Nanobody variants against a Bacillales acetyltransferase

The target is an acetyltransferase from Bacillales, annotated as a ribosomal protein N-acetylase. The site spans strands, loops and short stretches of helix, mixing charged side chains with nonpolar ones.

Target sequence, possibly one domain of the protein: MMITIEKLSIQDAASLFQFEVRNRAFFEKSVPSRGDAYYQYDHFLRGLQALLDEQAQGISFFGLIKNSQGDILGRINLVDIEKDEGIGHLGYRVGEDTAGKGVASQALKVFLEGHVPHLNVRMICAKTTPDNISSQKVLLKNGFEHYDMESETPDDFLHYRLCVV

Starting nanobody (VHH): QLQLVESGGGLVQPGGSLRLSCAASGFTFSKSDMAWVRQPHGKGLEYIATIKVRRRTIWYSDSVKGRFTISRDNAKNTLYLQMNSLKPEDTAMYYCAKTEDIYTDMEWLLFKGQGTQVTVSS

The two are predicted to dock like this:
């Protein structure tokens, strides 16, 4: 399957909204709901504009995972980019119909090769839960390495990092 | 040991106000993203407000925006929720939660307290 990563733009509003609505129940298995009002188009547009503002400031990149027909399959983001330290934080999700088909791993590969070199980062951090075996495999397949956080504030996450250039 | 203790709930008439507090211990509160979540009887958990440290952002659900205010006092390791213009629909168990943003606009709930009941009834 041919996969592209496209930077979020305002022209994506309707298609991204439908993606989020269609997959709401699937995603809410893992996180608390943001409530029914959040899934109204006017509210969604205000949230989308906030993401676009964040991209314009250069502290985040919000990527759309698309097939060759332009359908949105998922999202892949690099956020909280610390320009002085060169550290960014990876997040991604794929829709229910796309899950378990290797799309997330392929998207991460395309993202790392095609977009990350232009984002001025030297290290990418990611985290996931111990029971999310699929996410762990995606990260490892793309060269991330697990590391133990010896932190004053332990959490329930497995932590991964990738040195870039 | 990580601990979150909510207080300030109770019975209030519609249009009234309450202030919830959450005492935190066992983690570095000042560096932690925090949230209030609620659970109406017979329903699932719902985020109502979040306060993020690194991103320096506050978010409110549309159901409470303009009526509720999340705040924190890092010197006292305390999270607050000021609830004004309360409606019967706000009746729920309210939980303080430590969160983590994994995929940007989706926050994991890492830990929540035991909750404090808010009942809005005439």
């Amino acid at each position: 399957m041919m996969i592209t990563i496209e930077k979020l733009s305002i022209q994506d509003a309707a298609s991204l909204f439908q993606f989020e609505v269609r997959n709401r129940a699937f995603f809410e298995k893992s996180v608390p709901s943001r409530g029914d009002a959040y899934y109204q188009y006017d509210h969604f547009l205000r949230g989308l504009q906030a993401l676009l503002d964040e991209q314009a400031q250069g502290i985040s990149f919000f990527g759309l995972i698309k097939n060759s027909q332009g359908d949105i399959l998922g999202r892949i983001n690099l956020v909280d980019i610390e320009k002085d330290e060169g550290i960014g934080h990876l997040g991604y999700r794929v829709g229910e119909d796309t899950a378990g088909k290797g799309v997330a791993s392929q998207a991460l590969k395309v993202f790392l090769e095609g977009h990350v070199p232009h984002l001025n980062v030297r290290m990418i951090c990611a985290k996931t839960t111990p029971d999310n075996i699929s996410s762990q495999k995606v990260l490892l397949k793309n060269g991330f390495e697990h590391y133990d956080m010896e932190s004053e504030t332990p959490d329930d996450f497995l932590h991964y990092r990738l040195c870039v250039v | 040991q990580l601990q979150l203790v909510e207080s300030g709930g109770g019975l209030v008439q519609p249009g009234g106000s309450l202030r919830l507090s959450c005492a935190a211990s066992g983690f570095t509160f000042s560096k932690s993203d925090m949230a209030w979540v609620r659970q109406p009887h017979g329903k699932g958990l719902e985020y109502i407000a979040t306060i993020k440290v690194r991103r320096r952002t506050i978010w409110y659900s549309d159901s409470v925006k303009g009526r509720f205010t999340i705040s924190r006092d890092n010197a006292k390791n305390t999270l607050y929720l000021q609830m004004n213009s309360l409606k019967p629909e706000d009746t729920a168990m309210y939980y303080c939660a430590k969160t983590e943003d994994i995929y940007t606009d989706m926050e994991w709930l890492l830990f929540k307290g035991q909750g404090t009941q808010v009942t809005v009834s005439s």

Every structure and binding outcome here is computed, and none comes from measurement. Each step makes replacements in the parent, the best binder so far. Numbering is sequential along each chain and follows no antibody scheme.

1. F27H and M106E replace binder Phe27, which grazes target Thr153, and Met106, which rests on target Val31 and Arg93. The variant underperforms in silico. It has no reliable pose; a charge beside nonpolar Val31 may be unfavorable, but either replacement could be responsible.

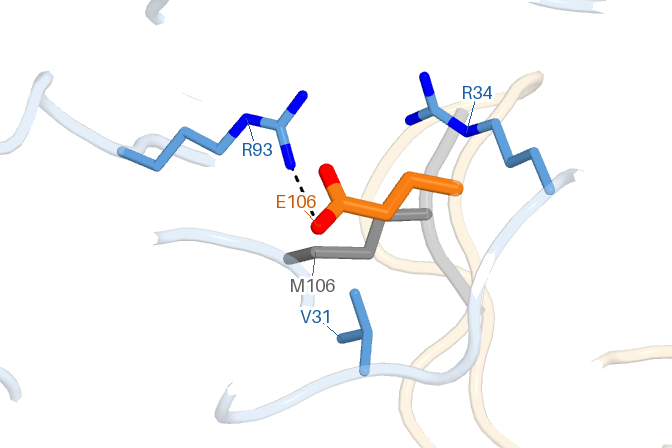
M106E near target Val31, Arg34 and Arg93, with the old side chain gray, the new one orange and target residues blue. Only one of the repeated predictions is pictured each time, with dashes for its possible hydrogen bonds; some don't hold up in repeat predictions, and the text doesn't count them.

2. R55Y removes salt bridges to target Glu54 and Asp80, while I102Y enlarges a residue just reaching target Gly91. Predicted affinity is lower. The binder cannot be placed with confidence, possibly because tyrosine lacks the positive charge that suits this acidic patch.

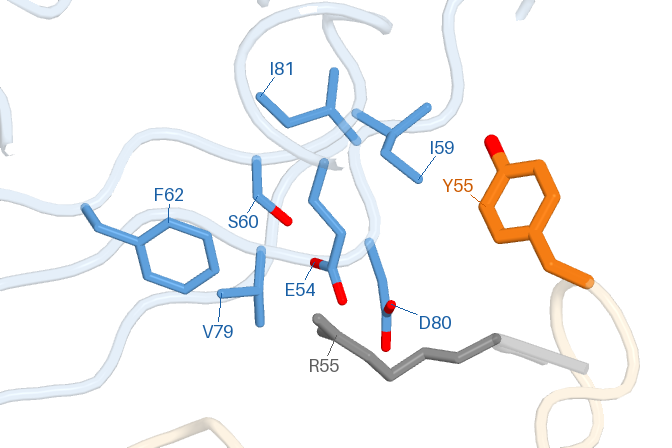
R55Y beside target Glu54, Ile59 and Asp80.

3. T28Y alters a light contact with target Glu152 and Thr153, and W108E replaces a ring lying against target Ser30 and Val31. Predicted binding is about the same, so the parent stays. Binder Tyr28 meets target Thr153, while Glu108 finds no steady partner, so a gain may offset a loss.

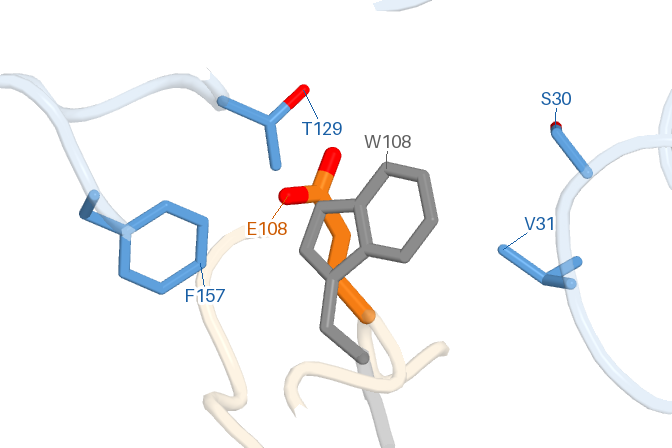
W108E near target Ser30, Val31, Thr129 and Phe157.

4. E100R reverses a charge paired with target Lys127, beside Phe157, and E107D shortens the partner of target Arg34. The variant is predicted to bind worse. Its pose is uncertain, though repulsion between binder Arg100 and target Lys127 is a plausible contributor.

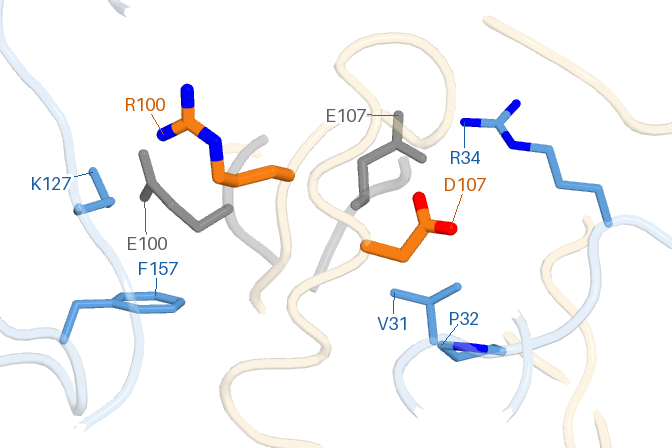
E100R and E107D laid onto the parent's pose, with target Arg34, Lys127 and Phe157.

5. D105Y replaces an aspartate that pairs with target Arg75, makes a backbone hydrogen bond to Arg34 and lies near like-charged Glu20. Alongside it, M106T shortens the side chain on target Val31 and Arg93. The modelled interface deteriorates. No dependable pose emerges; losing either the salt bridge or methionine's reach could matter.

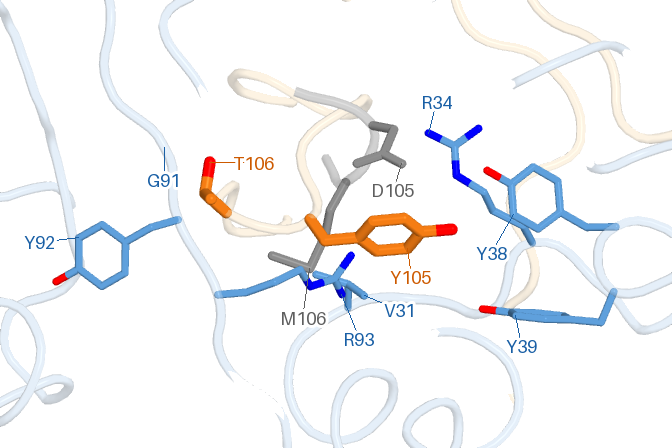
D105Y and M106T laid onto the parent's pose, with target Val31, Arg34 and Arg93.

6. T104H changes a residue nestled against target Phe62 and Val79, and L109D changes the leucine on target Pro32. Together they are expected to reduce affinity. The new contacts are uncertain, but aspartate is probably a poor match for proline's nonpolar ring.

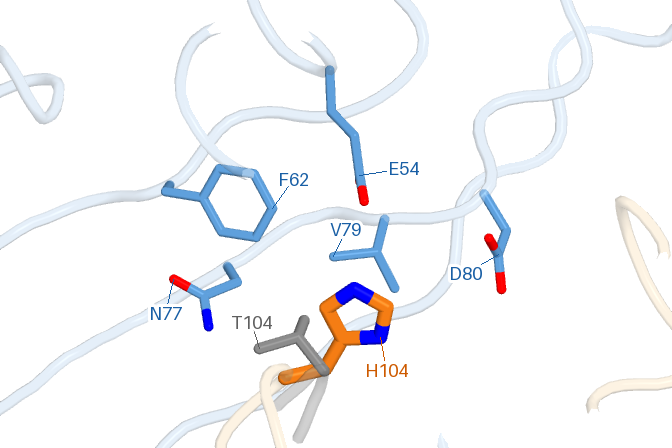
T104H near target Phe62, Asn77 and Val79.

7. I102L reshapes the residue brushing target Gly91, and T104Y adds a ring where threonine meets target Phe62 and Val79. Predicted affinity is essentially unchanged, and the parent is kept. Binder Leu102 reaches target Phe157, and binder Tyr104 lies against target Leu51 and Phe62, apparently trading one set of nonpolar contacts for another.

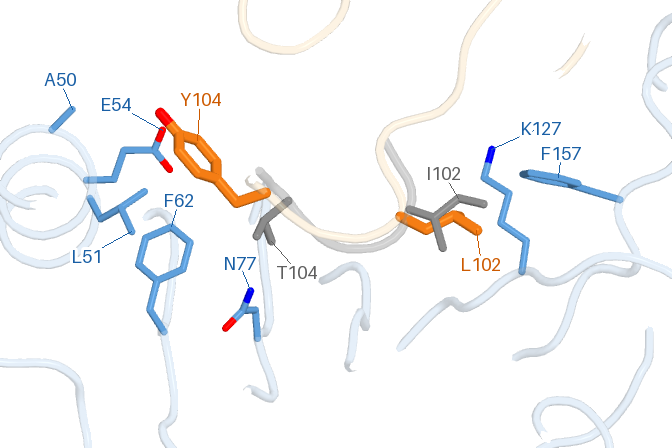
I102L and T104Y with target Leu51, Phe62 and Phe157.

8. Y103F removes the hydroxyl from a ring on target Gly91 and Tyr92, and E107P gives up the salt bridge to target Arg34. This variant outperforms the parent in silico and takes its place. Binder Phe103 only skims target Arg34, Arg75 and Asn77, and binder Pro107 brushes target Val31. These contacts do not explain the gain, though proline may favor a useful loop shape.

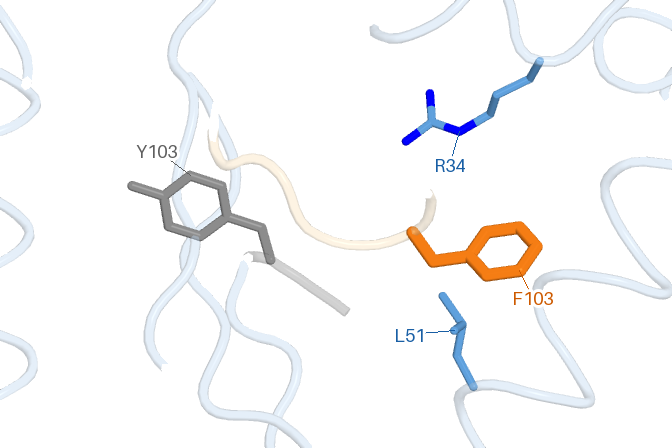
Y103F near target Arg34 and Leu51, with the old binder laid onto the new pose.

9. M106N replaces a methionine that now only grazes target Val31. Predicted binding holds level, and the parent remains. Binder Asn106 settles against target Arg34, and binder Arg55 against target Asp80, but these added contacts seem to bring little net benefit.

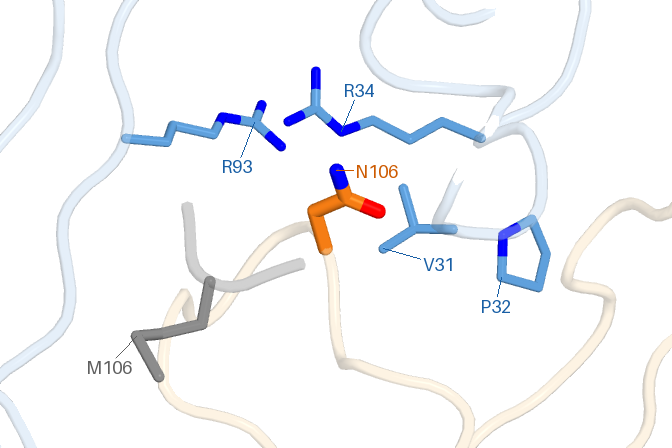
M106N near target Val31, Arg34 and Arg93, with the old binder laid onto the new pose.

10. R54N removes an arginine that pairs with target Asp80 and leans on His89, while W108S removes a ring now on target Phe157. Predicted affinity is lower. No trustworthy pose results, and the lost charge, the lost aromatic surface or both may be the cause.

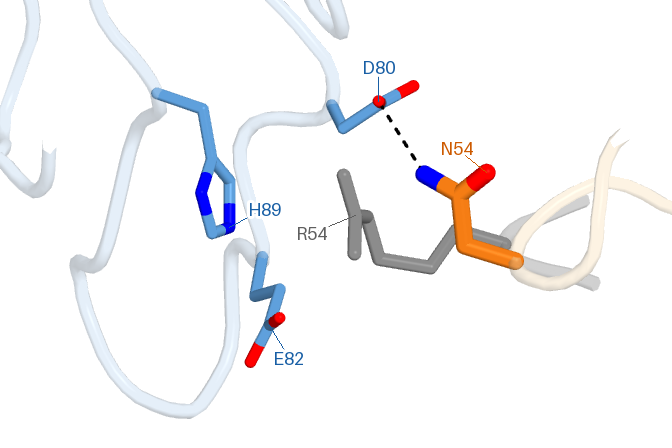
R54N beside target Asp80, Glu82 and His89.

11. M106P replaces the methionine lightly touching target Val31. The modelled interface improves, and this becomes the parent. The pose shifts, with binder Pro106 against target Val31 and Arg34. Binder Asp101 gains a backbone hydrogen bond to target Lys127, and binder Arg55 and Ile102 meet target Asp80 and Phe157, respectively. Binder Asp62 leaves target Ala37, and binder Asp105 loses its salt bridge to target Arg75. Since asparagine also reaches Arg34 without benefit, proline's restraint on the backbone is the likelier reason.

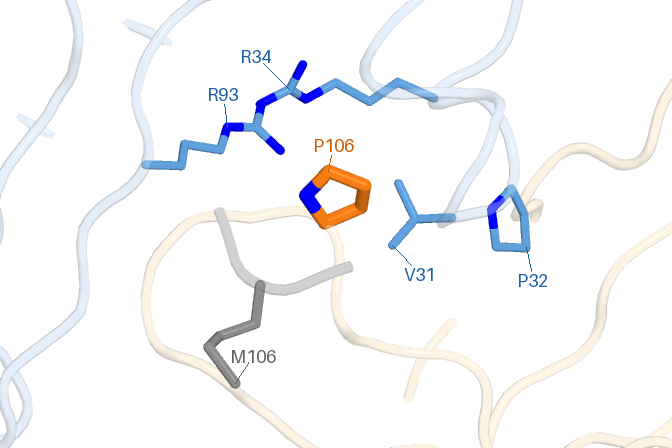
M106P near target Val31 and Arg34, with the old binder laid onto the new pose.

12. F103Y adds a hydroxyl to a residue now set against target Val79, His89, Leu90 and Lys127, with a backbone hydrogen bond to Asn77. With it, W108E replaces the ring on target Ser30 and Phe157. The variant is predicted to bind far worse. Binder Tyr103 moves to target Tyr92, binder Glu108 scarcely reaches target Val31, and binder Asp101 loses its bond to target Lys127. Tryptophan may matter more in this pose than in step 3, although neither replacement is tested alone.

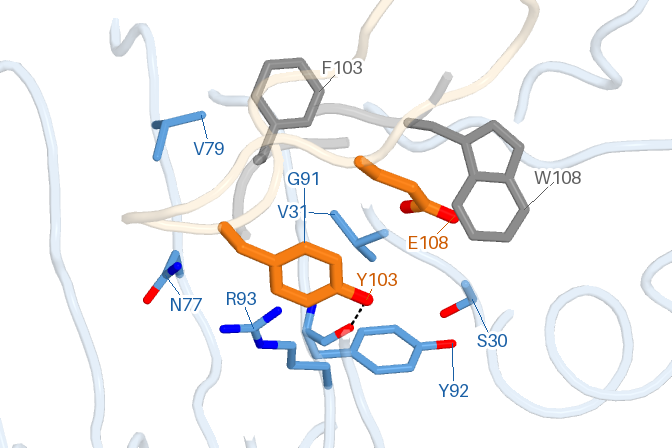
F103Y and W108E with target Ser30, Val31, Val79 and Tyr92.

13. L109V shortens the leucine resting on target Pro32. The replacement is expected to reduce affinity. Valine keeps the same partner, so the contacts offer no explanation; its shorter, beta-branched side chain may fit less well.

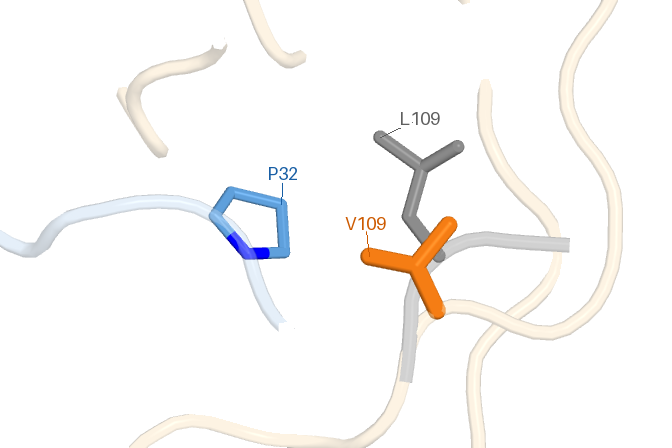
L109V beside target Pro32.

14. R54I replaces an arginine that forms salt bridges with target Asp80 and Glu82 and a hydrogen bond with His89. F103Y alters the ring against target Val79, His89, Leu90 and Lys127. Predicted affinity is far higher, and both replacements carry forward. Binder Tyr103 keeps phenylalanine's contacts and adds a hydrogen bond to target Lys127. Binder Ile54 lies against target Asp80, while binder Arg55 loses its close packing there. The new bond may help, but the credit cannot be divided. Tyrosine's fit here also casts suspicion on W108E in step 12.

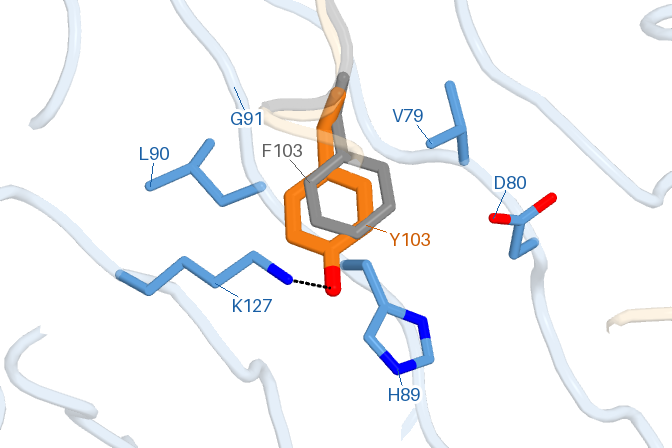
F103Y among target Val79, His89, Leu90 and Lys127.

15. Y103S removes that ring and its bond to target Lys127, and T104Q lengthens a residue now against target Gly91, Tyr92 and Arg93. The modelled interface deteriorates sharply. Binder Ser103 retains only target Val79, and Gln104 has no stable contact. The pose shifts, and binder Phe27, Asp101 and Ile102 lose contacts. New salt bridges from binder Asp105 to target Arg34 and Arg75 do not compensate, suggesting that the replaced pair anchors the loop on the target's strands.

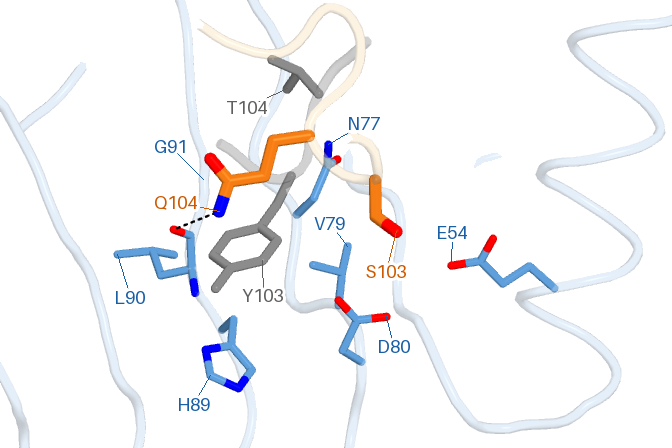
Y103S and T104Q near target Val79, His89 and Gly91, with the old binder laid onto the new pose.

16. E100S replaces a glutamate that pairs with target Lys127, rests on Phe157 and sits near like-charged Asp155. The variant underperforms in silico by a wide margin. It has no reliable pose, suggesting that the salt bridge and packing outweigh any repulsion.

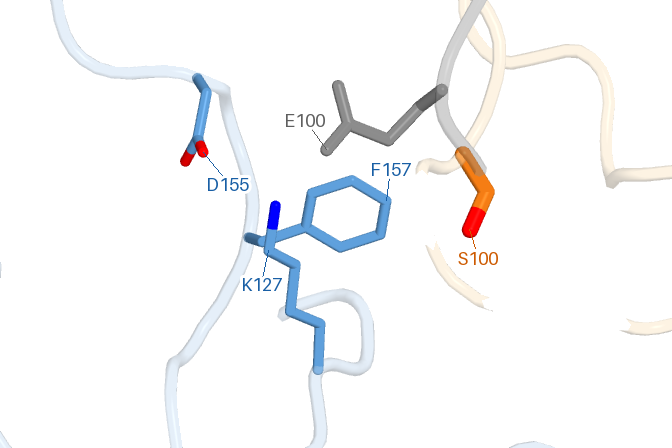
E100S with target Lys127, Asp155 and Phe157.

The best design comes from step 14 and is predicted to bind far better than the start. It carries R54I, M106P and E107P, with position 103 back to tyrosine.

Final sequence: QLQLVESGGGLVQPGGSLRLSCAASGFTFSKSDMAWVRQPHGKGLEYIATIKVIRRTIWYSDSVKGRFTISRDNAKNTLYLQMNSLKPEDTAMYYCAKTEDIYTDPPWLLFKGQGTQVTVSS

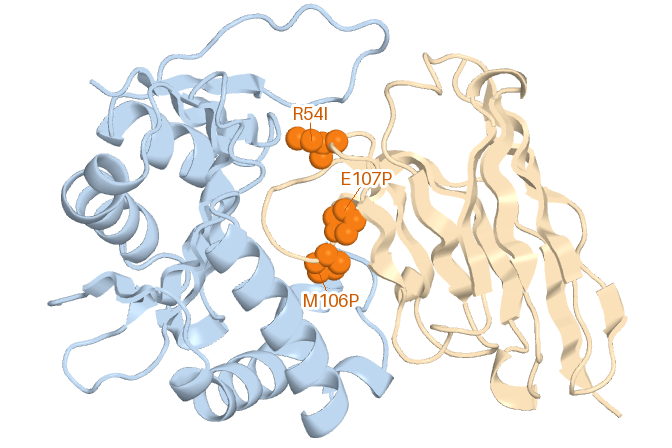
The final complex, with the target pale blue, the binder pale orange and side chains differing from the start as orange spheres.

The predictions favor an interface carried by binder positions 100 to 110. They prefer Glu100 opposite target Lys127, and an aromatic ring at 103 against target Val79, His89 and Leu90, where tyrosine can also bond to Lys127. In the final pose, compact Thr104 fits against target Gly91 to Arg93. Proline is favored at binder position 106, alongside Pro107, followed by Trp108 against target Val31, Thr129 and Phe157, and Leu109 on target Pro32.

Outside this loop, binder Lys52 and Arg55 supply positive charge for target Asp80, while position 54 can be nonpolar. Binder Leu45 and Tyr47, never varied, make backbone hydrogen bonds with target Ser33.

The predictions argue most directly against losing the acid at binder position 100 or shortening Leu109. Paired replacements also caution against a small residue at 103, a small or acidic one at 108 in the later poses, a negative charge at 109, and removing the positive charge at 55.